# Minibinder design against Eimeriorina actin depolymerizing factor

A methionine on a surface helix was the landmark of this site on actin depolymerizing factor (ADF) from Eimeriorina. Around it lay a valine, a lysine, an arginine and several small side chains, with the target's N-terminal segment and a neighbouring loop to one side.

Target sequence: MASGMGVDENCVARFNELKIRKTVKWIVFKIENTKIVVEKDGKGNADEFRGALPANDCRFAVYNCGNKIQFVLWCPDNAPVKPRMTYASSKDALLKKLDGATAVALEAHEMGDLAPLA

Starting minibinder, 89 residues: GVEEDLKFIRQLAYDIMKFIAENHKGRASEKEVKRFILKHLRKRGFKIKNISDVFAAFGRLMFVIDNYPYDEKMINEAAKDVLRVLRSQ

Here is the predicted structure of the unmutated complex.
């Protein structure tokens, strides 16, 4: 699929740290120009993870719940529509690279939508 | 046919971009863009069961137009992807 959206190699490297080595519990990814990159990651629980997400911008993320690695599409209601469309359309490009994350994204528009993460 | 549908889809992508740009109160909301897309697709006779899939498909086409405007093959493939999504509704 010739989507034109790249995935930085560090995305997979950090995901393997989360999945295999368990050195971090969550990773936040962002689109920069035409490439998905790692923005930040951390060892904290769901409270720290929620605090790492911007109030008015979209992100992709993964959170290791222990029994699964949840893929998150964070698109808060006050994010601009064009980025919301870009993140929605680029979701699969990232998911294909993150072997072991949930195939169905947790789509979150406000912090309450992240409650299932614990 | 297919060629007419692809031409319509490409034009609608530009119309969506114009709609977003012309929002004088700030930014068009996701709901407003989805409503705009649904209106034009239904007028053309498409049945839409999952607007979120269509929304994402147009997002890809618009992304390609914005970032690869001289790559007609890439634009055409993205438009064909939109049509595929529409026909799977």
């Amino acid at each position: 699929m010739a989507s034109g959206m790249g995935v930085d190699e560090n995305c997979v490297a950090r995901f393997n740290e989360l999945k295999i080595r368990k050195t971090v519990k969550w990773i936040v990814f962002k689109i920069e120009n035409t490439k998905i990159v790692v923005e930040k990651d951390g060892k904290g629980n769901a409270d720290e993870f929620r605090g790492a997400l911007p109030a008015n911008d979209c992100r992709f993320a993964v959170y290791n719940c222990g029994n699964k690695i949840q893929f998150v599409l964070w698109c808060p209601d006050n994010a601009p529509v064009k980025p919301r469309m870009t993140y929605a359309s680029s979701k699969d490009a990232l998911l294909k690279k993150l072997d072991g994350a949930t195939a169905v994204a947790l789509e979150a528009h406000e912090m309450g939508d992240l409650a299932p993460l614990a | 046919g297919v060629e007419e549908d692809l031409k319509f889809i490409r034009q609608l992508a530009y119309d969506i971009m114009k709609f977003i740009a012309e929002n004088h109160k700030g930014r068009a909301s996701e709901k407003e863009v989805k409503r705009f897309i649904l209106k034009h697709l239904r007028k053309r006779g498409f049945k839409i069961k999952n607007i979120s899939d269509v929304f994402a498909a147009f997002g890809r086409l618009m992304f390609v137009i914005d970032n690869y405007p001289y790559d007609e093959k890439m634009i055409n493939e993205a438009a064909k992807d939109v049509l595929r999504v529409l026909r799977s509704q």

The binder met this site mainly through helix 3, which covered the target's Met85 and reached its N-terminal segment. Each design was made from the best one so far, called the baseline. All structures and binding outcomes here were computed, and none was measured.

1. Introducing R60K left predicted affinity about unchanged, and the baseline stayed. In binder helix 3, Arg60 had grazed the target's Ser3 and Ser89. Lysine kept the positive charge and sat more firmly against Ser3, but binder Phe63 lost its contact with target Gly4.

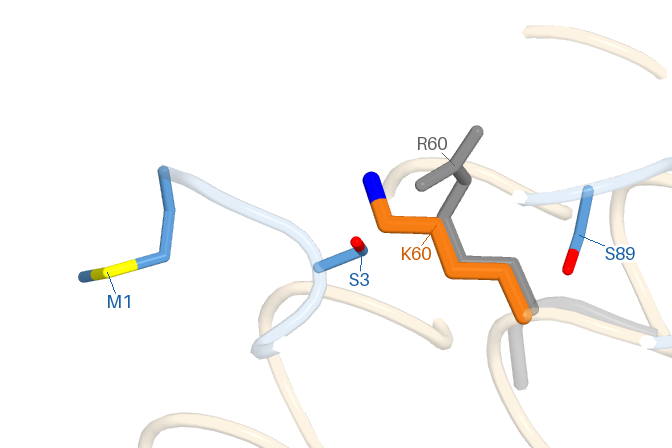
R60K is shown with the old side chain in gray, the new one in orange, and target Met1, Ser3 and Ser89 in blue. In every panel, a dashed line is a polar contact in that particular model; the discussion ignores those that don't recur across predictions.

2. The binder with I20V, F58Y and M74F was expected to bind about as avidly as the baseline, and none was kept. The smaller Val20 in helix 1 still met target Val81, and Tyr58 in helix 3 only brushed target Met85, as phenylalanine had. In helix 4, Phe74 rested against target Ser3 and Gly4, which methionine had merely skimmed, with no evident net benefit.

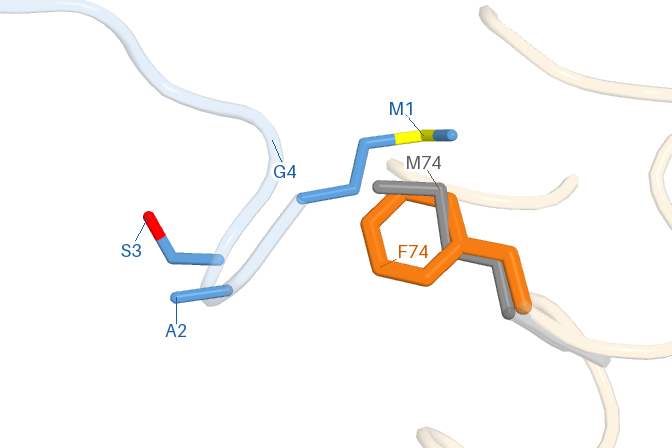
M74F is shown beside target Met1, Ala2, Ser3 and Gly4.

3. With R60Q, the design ranked above the baseline in predicted binding and replaced it. Like arginine, Gln60 lightly touched target Ser3 and Ser89, and it also brushed Ala2. Binder Tyr68 gained contact with target Thr34. Since lysine had not helped, a neutral polar side chain of this length may have suited the target's N-terminal segment better than a positive one.

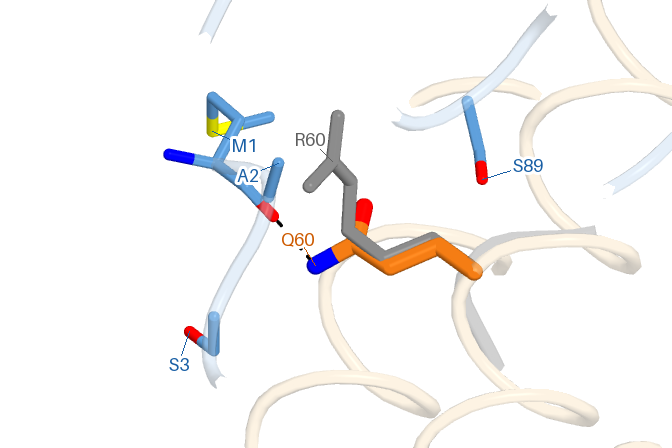
R60Q is shown beside target Met1, Ala2, Ser3 and Ser89.

4. After E30D, Q60N and R84I, the binder was predicted to bind far more loosely, and all were discarded. In helix 2, Asp30 preserved glutamate's salt bridge to target Arg84. Asn60 exchanged light contacts for a hydrogen bond to the backbone of target Ala2, and binder Arg27 gained one to that of target Asn78. The binder's own position 84, in helix 4, had no stable target contact before or after. These contacts did not explain the loss.

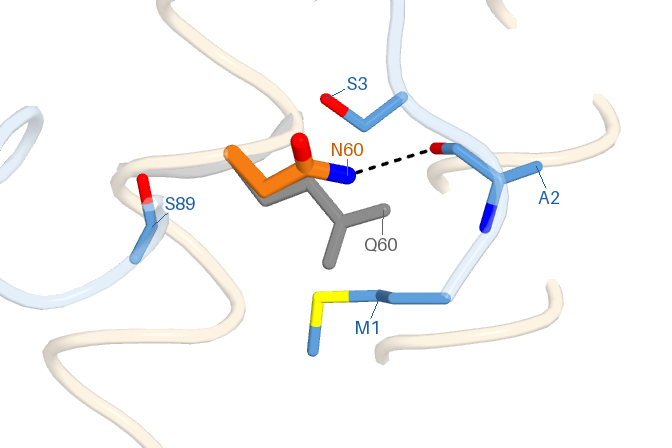
Q60N is shown with target Met1, Ala2, Ser3 and Ser89.

5. When the binder carried Q60F, Y68F and D81E, its predicted affinity fell, so the baseline stood. Phe60 leaned on target Gly4, which binder Phe63 no longer met, and binder Ala56 gained contact with target Ser89. In the loop after helix 3, Phe68 kept target Thr34 but lost tyrosine's packing and backbone hydrogen bond with Gly4. Glu81 in helix 4 gave up aspartate's faint touch on target Met1. The missing tyrosine hydroxyl was a plausible cause, but was not isolated.

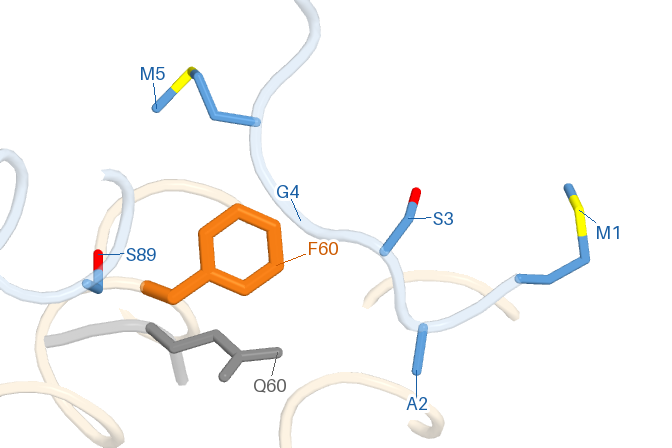
Q60F is shown with target Met1 through Met5 and Ser89.

6. The K47S design gave predicted parity in affinity and was not adopted. This binder loop position made no lasting contact with the target as either lysine or serine.

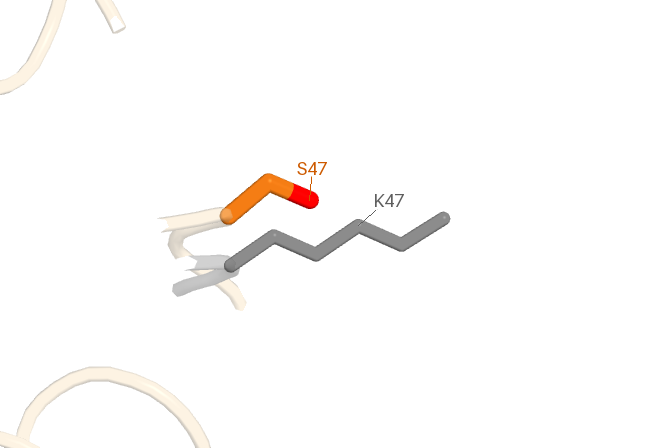
K47S is shown with no target residue near enough to draw.

7. Introducing A28V, H40R and K47S increased predicted affinity, and all three entered the baseline. In the loop before helix 2, Val28 only grazed target Val81, as alanine had. Position 40 in helix 2 and loop position 47 had no steady partner on the target before or after. The contacts left the gain unexplained, and although K47S alone had been neutral, no single mutation could be credited.

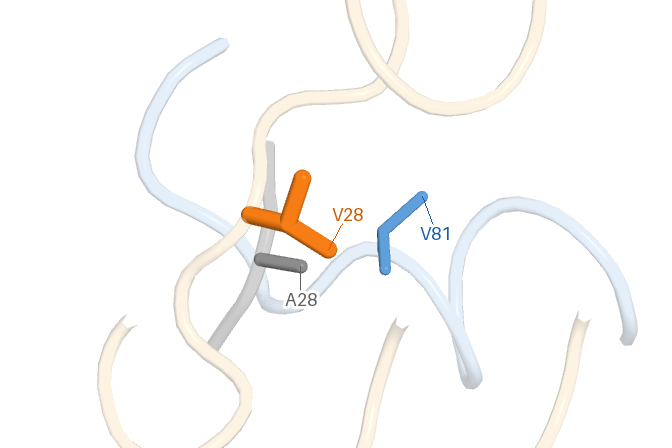
A28V is shown beside target Val81.

8. The binder with F58W was expected to bind about as avidly as the baseline, so Phe58 stayed. Both rings at this helix 3 position made only marginal contact with target Met85, suggesting that the extra aromatic surface was poorly placed to reach the target.

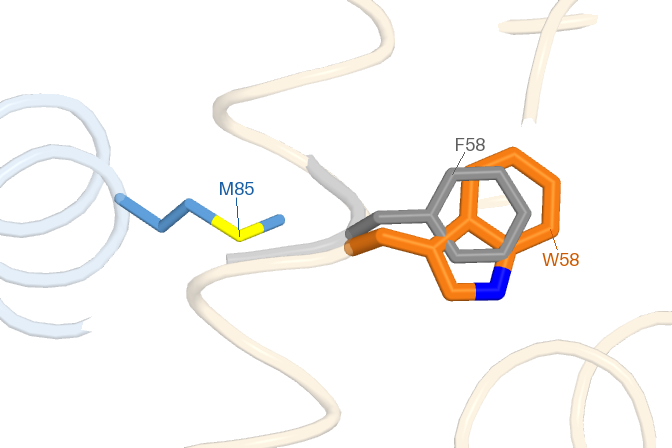
F58W is shown beside target Met85.

9. With A56V, the design ranked above the baseline in modelled binding and was carried forward. Ala56 in helix 3 had rested on target Ala88, and valine covered both Ala88 and Ser89. These small target residues probably left room that a compact, branched side chain could fill.

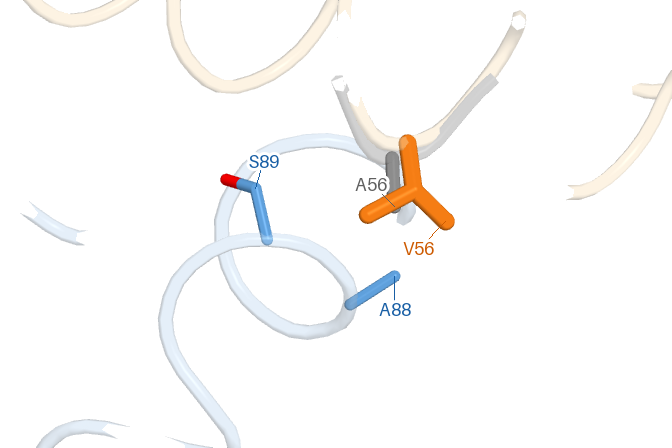
A56V is shown with target Ala88 and Ser89.

10. After I20F, the binder was predicted to bind much more loosely, and Ile20 was retained. From helix 1, isoleucine had met target Val81, whereas phenylalanine also reached Lys82 and Met85. The broader contact may have reflected crowding, with a rigid ring pushed into space suited to a smaller aliphatic group.

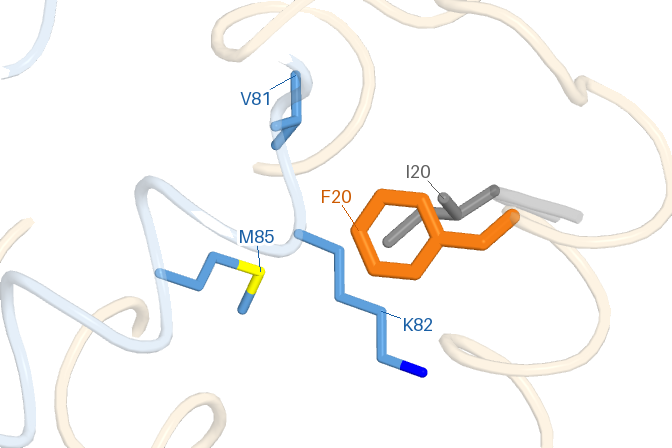
I20F is shown with target Val81, Lys82 and Met85.

11. When the binder carried V64I, its computed affinity held roughly steady, and the mutation was dropped. Val64 in helix 3 had skimmed target Ser3. Isoleucine extended to Gly4 as well, but the contacts remained slight and probably buried little extra surface.

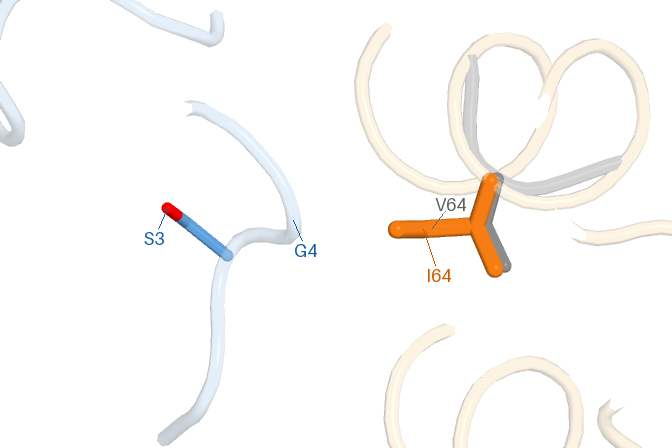
V64I is shown beside target Ser3 and Gly4.

12. The design with E30Q, G59L and M74L gave a large predicted loss of affinity and was rejected. It could not be placed reliably on the target, so its contacts were unknown. Previously, Glu30 had formed a salt bridge with target Arg84, Gly59 in helix 3 had brushed target Met85 and Ser89, and Met74 had grazed target Ser3 and Gly4. Lost charge at position 30 or added bulk at 59 could have contributed, but this design did not separate them.

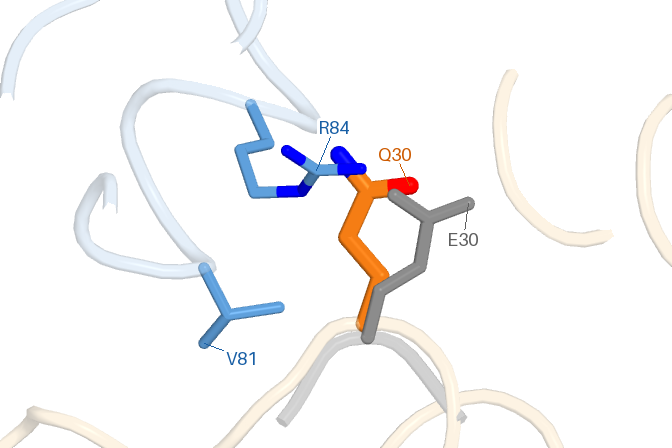
E30Q is shown near target Val81 and Arg84, with the variant laid onto the earlier design's pose.

13. Introducing V56Y, Q60F and F63L sharply decreased predicted affinity, and none of these helix 3 mutations was kept. Tyr56 met target Met85 and Ala88 instead of Ala88 and Ser89. In the baseline, Gln60 by now lay against target Met1 and Ala2 and hydrogen-bonded to the Ser3 backbone. Phe60 instead contacted target Ala2, Gly4, Met5 and Thr34, with a backbone hydrogen bond to Ser89. Leu63 kept target Thr34 and Thr86 but traded Gly4 and Met5 for Asn33. Elsewhere, binder Asn67 moved from target Thr34 to Asn33, binder Met74 reached Thr34, binder Asp81 bonded to the Ser3 backbone, and binder Tyr68 lost its hold on Gly4. The new contacts apparently did not compensate for those displaced.

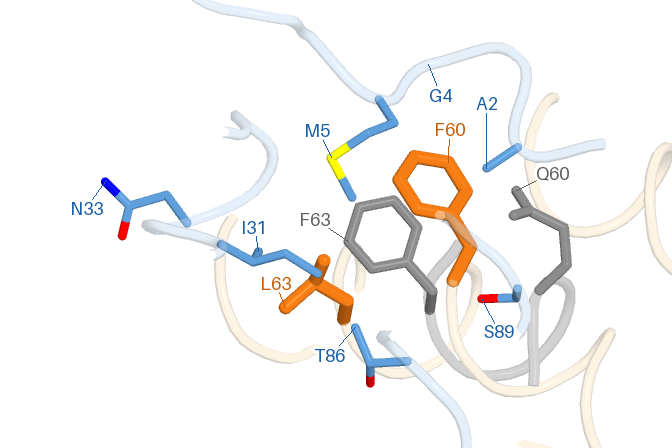
Q60F and F63L are shown among target Ala2, Gly4, Met5, Asn33, Thr86 and Ser89.

14. The binder with F55Y, D66E and Y68V was expected to bind far less avidly than the baseline and was set aside. In helix 3, Tyr55 kept phenylalanine's contact with target Met85 but lost Val81, while Glu66 preserved aspartate's salt bridge to target Lys82. The short Val68 lost tyrosine's packing against target Gly4 and Thr34 and its hydrogen bond to the Gly4 backbone. Either aromatic position could have accounted for the decline.

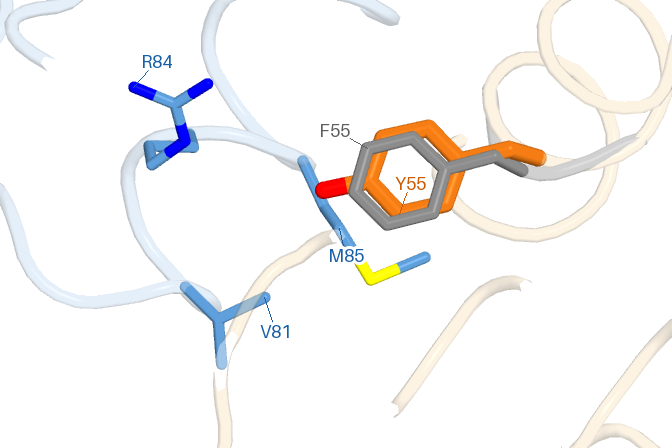
F55Y is shown with target Val81, Arg84 and Met85.

15. With G59L alone, the design ranked far below the baseline in predicted binding, and glycine stayed. Gly59 had lightly touched target Met85 and Ser89, whereas the leucine variant yielded no trustworthy binding geometry. Helix 3 probably passed too close to the target here to admit a bulky side chain, which could also have sufficed to explain design 12.

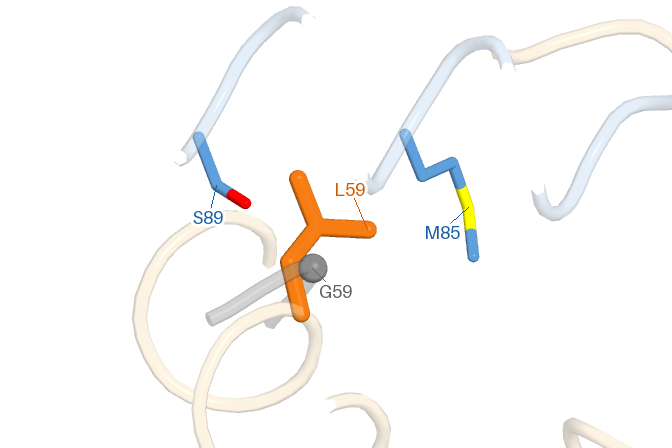
G59L is shown with target Met85 and Ser89.

16. After S29T, the binder was predicted to bind much as before, and the baseline was unchanged. Serine and threonine at this loop position both just reached target Val81, so the added methyl group appeared to find nothing useful.

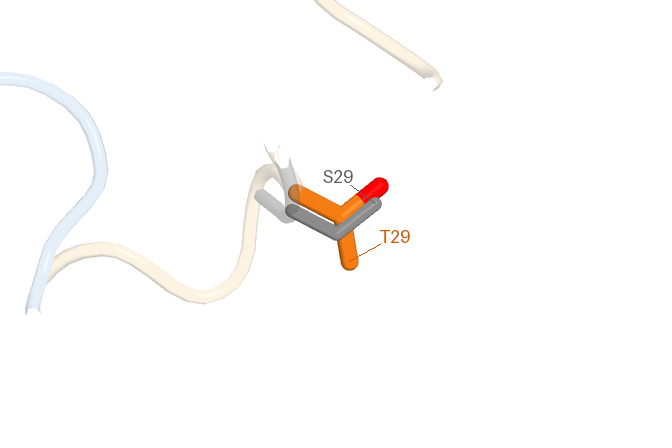
S29T is shown with no target residue close enough to draw.

17. When the binder carried F63L alone, its predicted affinity fell steeply, so Phe63 remained. The ring had spanned target Gly4, Met5, Thr34 and Thr86, but leucine held only Met5 and Thr34. Binder Gln60 also lost its hydrogen bond to the target's Ser3 backbone, although binder Met62 gained contact with target Lys82. The broad, flat ring seemed necessary to engage the target's loops and helix together.

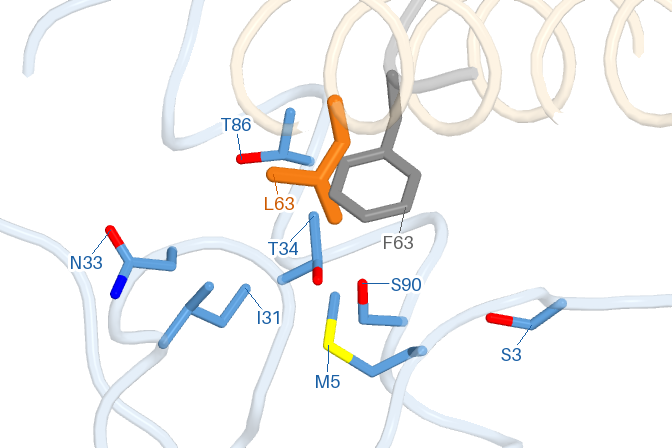
F63L is shown among target Ser3, Met5, Asn33, Thr34 and Thr86.

18. The D66V design gave a predicted loss of affinity and was not kept. Asp66 in helix 3 had formed a salt bridge with target Lys82, which valine scarcely reached. Leaving that lysine without its acidic partner was the likely cost.

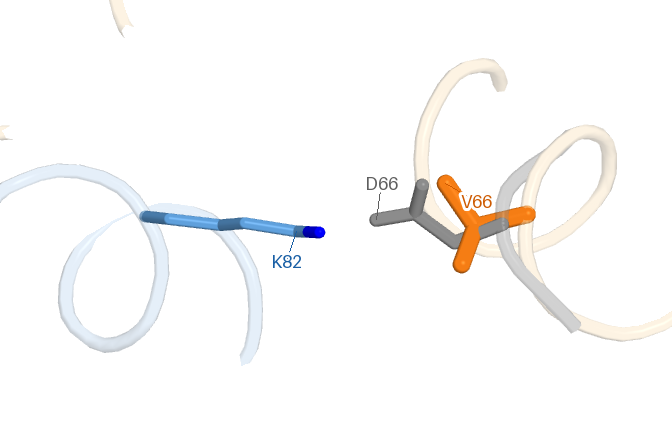
D66V is shown beside target Lys82.

The best design overall was design 9, which carried A28V, H40R, K47S, A56V and R60Q. It ranked far above the start in predicted binding, and its interface was modelled with confidence.

Final sequence: GVEEDLKFIRQLAYDIMKFIAENHKGRVSEKEVKRFILKRLRKRGFSIKNISDVFVAFGQLMFVIDNYPYDEKMINEAAKDVLRVLRSQ

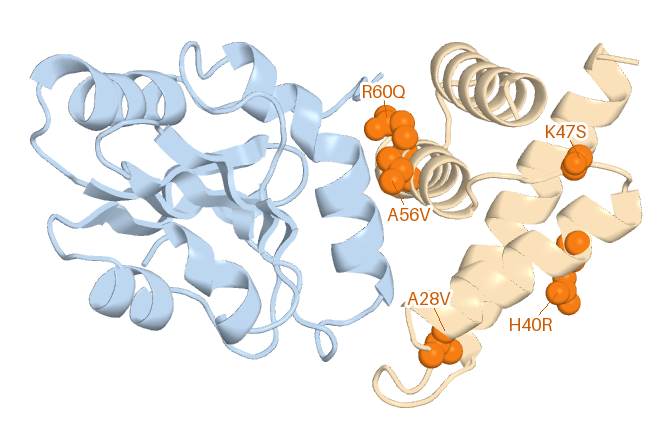
The final complex is shown with the target in pale blue, the binder in pale orange, and side chains that differ from the start as orange spheres.

For this target, the predictions favored a closely fitted helix 3, with an aromatic Phe63 between the target's loops and helix, a compact Val56 over target Ala88 and Ser89, and glycine at 59. Binder Phe55 and Met62 covered target Met85, while binder Ile20, Val33 and Phe55 gave target Val81 a hydrophobic surround.

Around that core, the favored design used Gln60 and Tyr68 to hydrogen-bond to the target backbone at Ser3 and Gly4, with binder Asn67 against target Thr34. Its acidic Asp66 and Glu30 paired with target Lys82 and Arg84. Support for Glu30, Phe55 and Tyr68 was less direct, because they were changed only in combination. The predictions argued against bulk at binder positions 20 and 59, replacing the ring at 63 with leucine, and removing the charge at 66, while larger side chains at the peripheral positions 29, 58 and 64 offered no clear gain.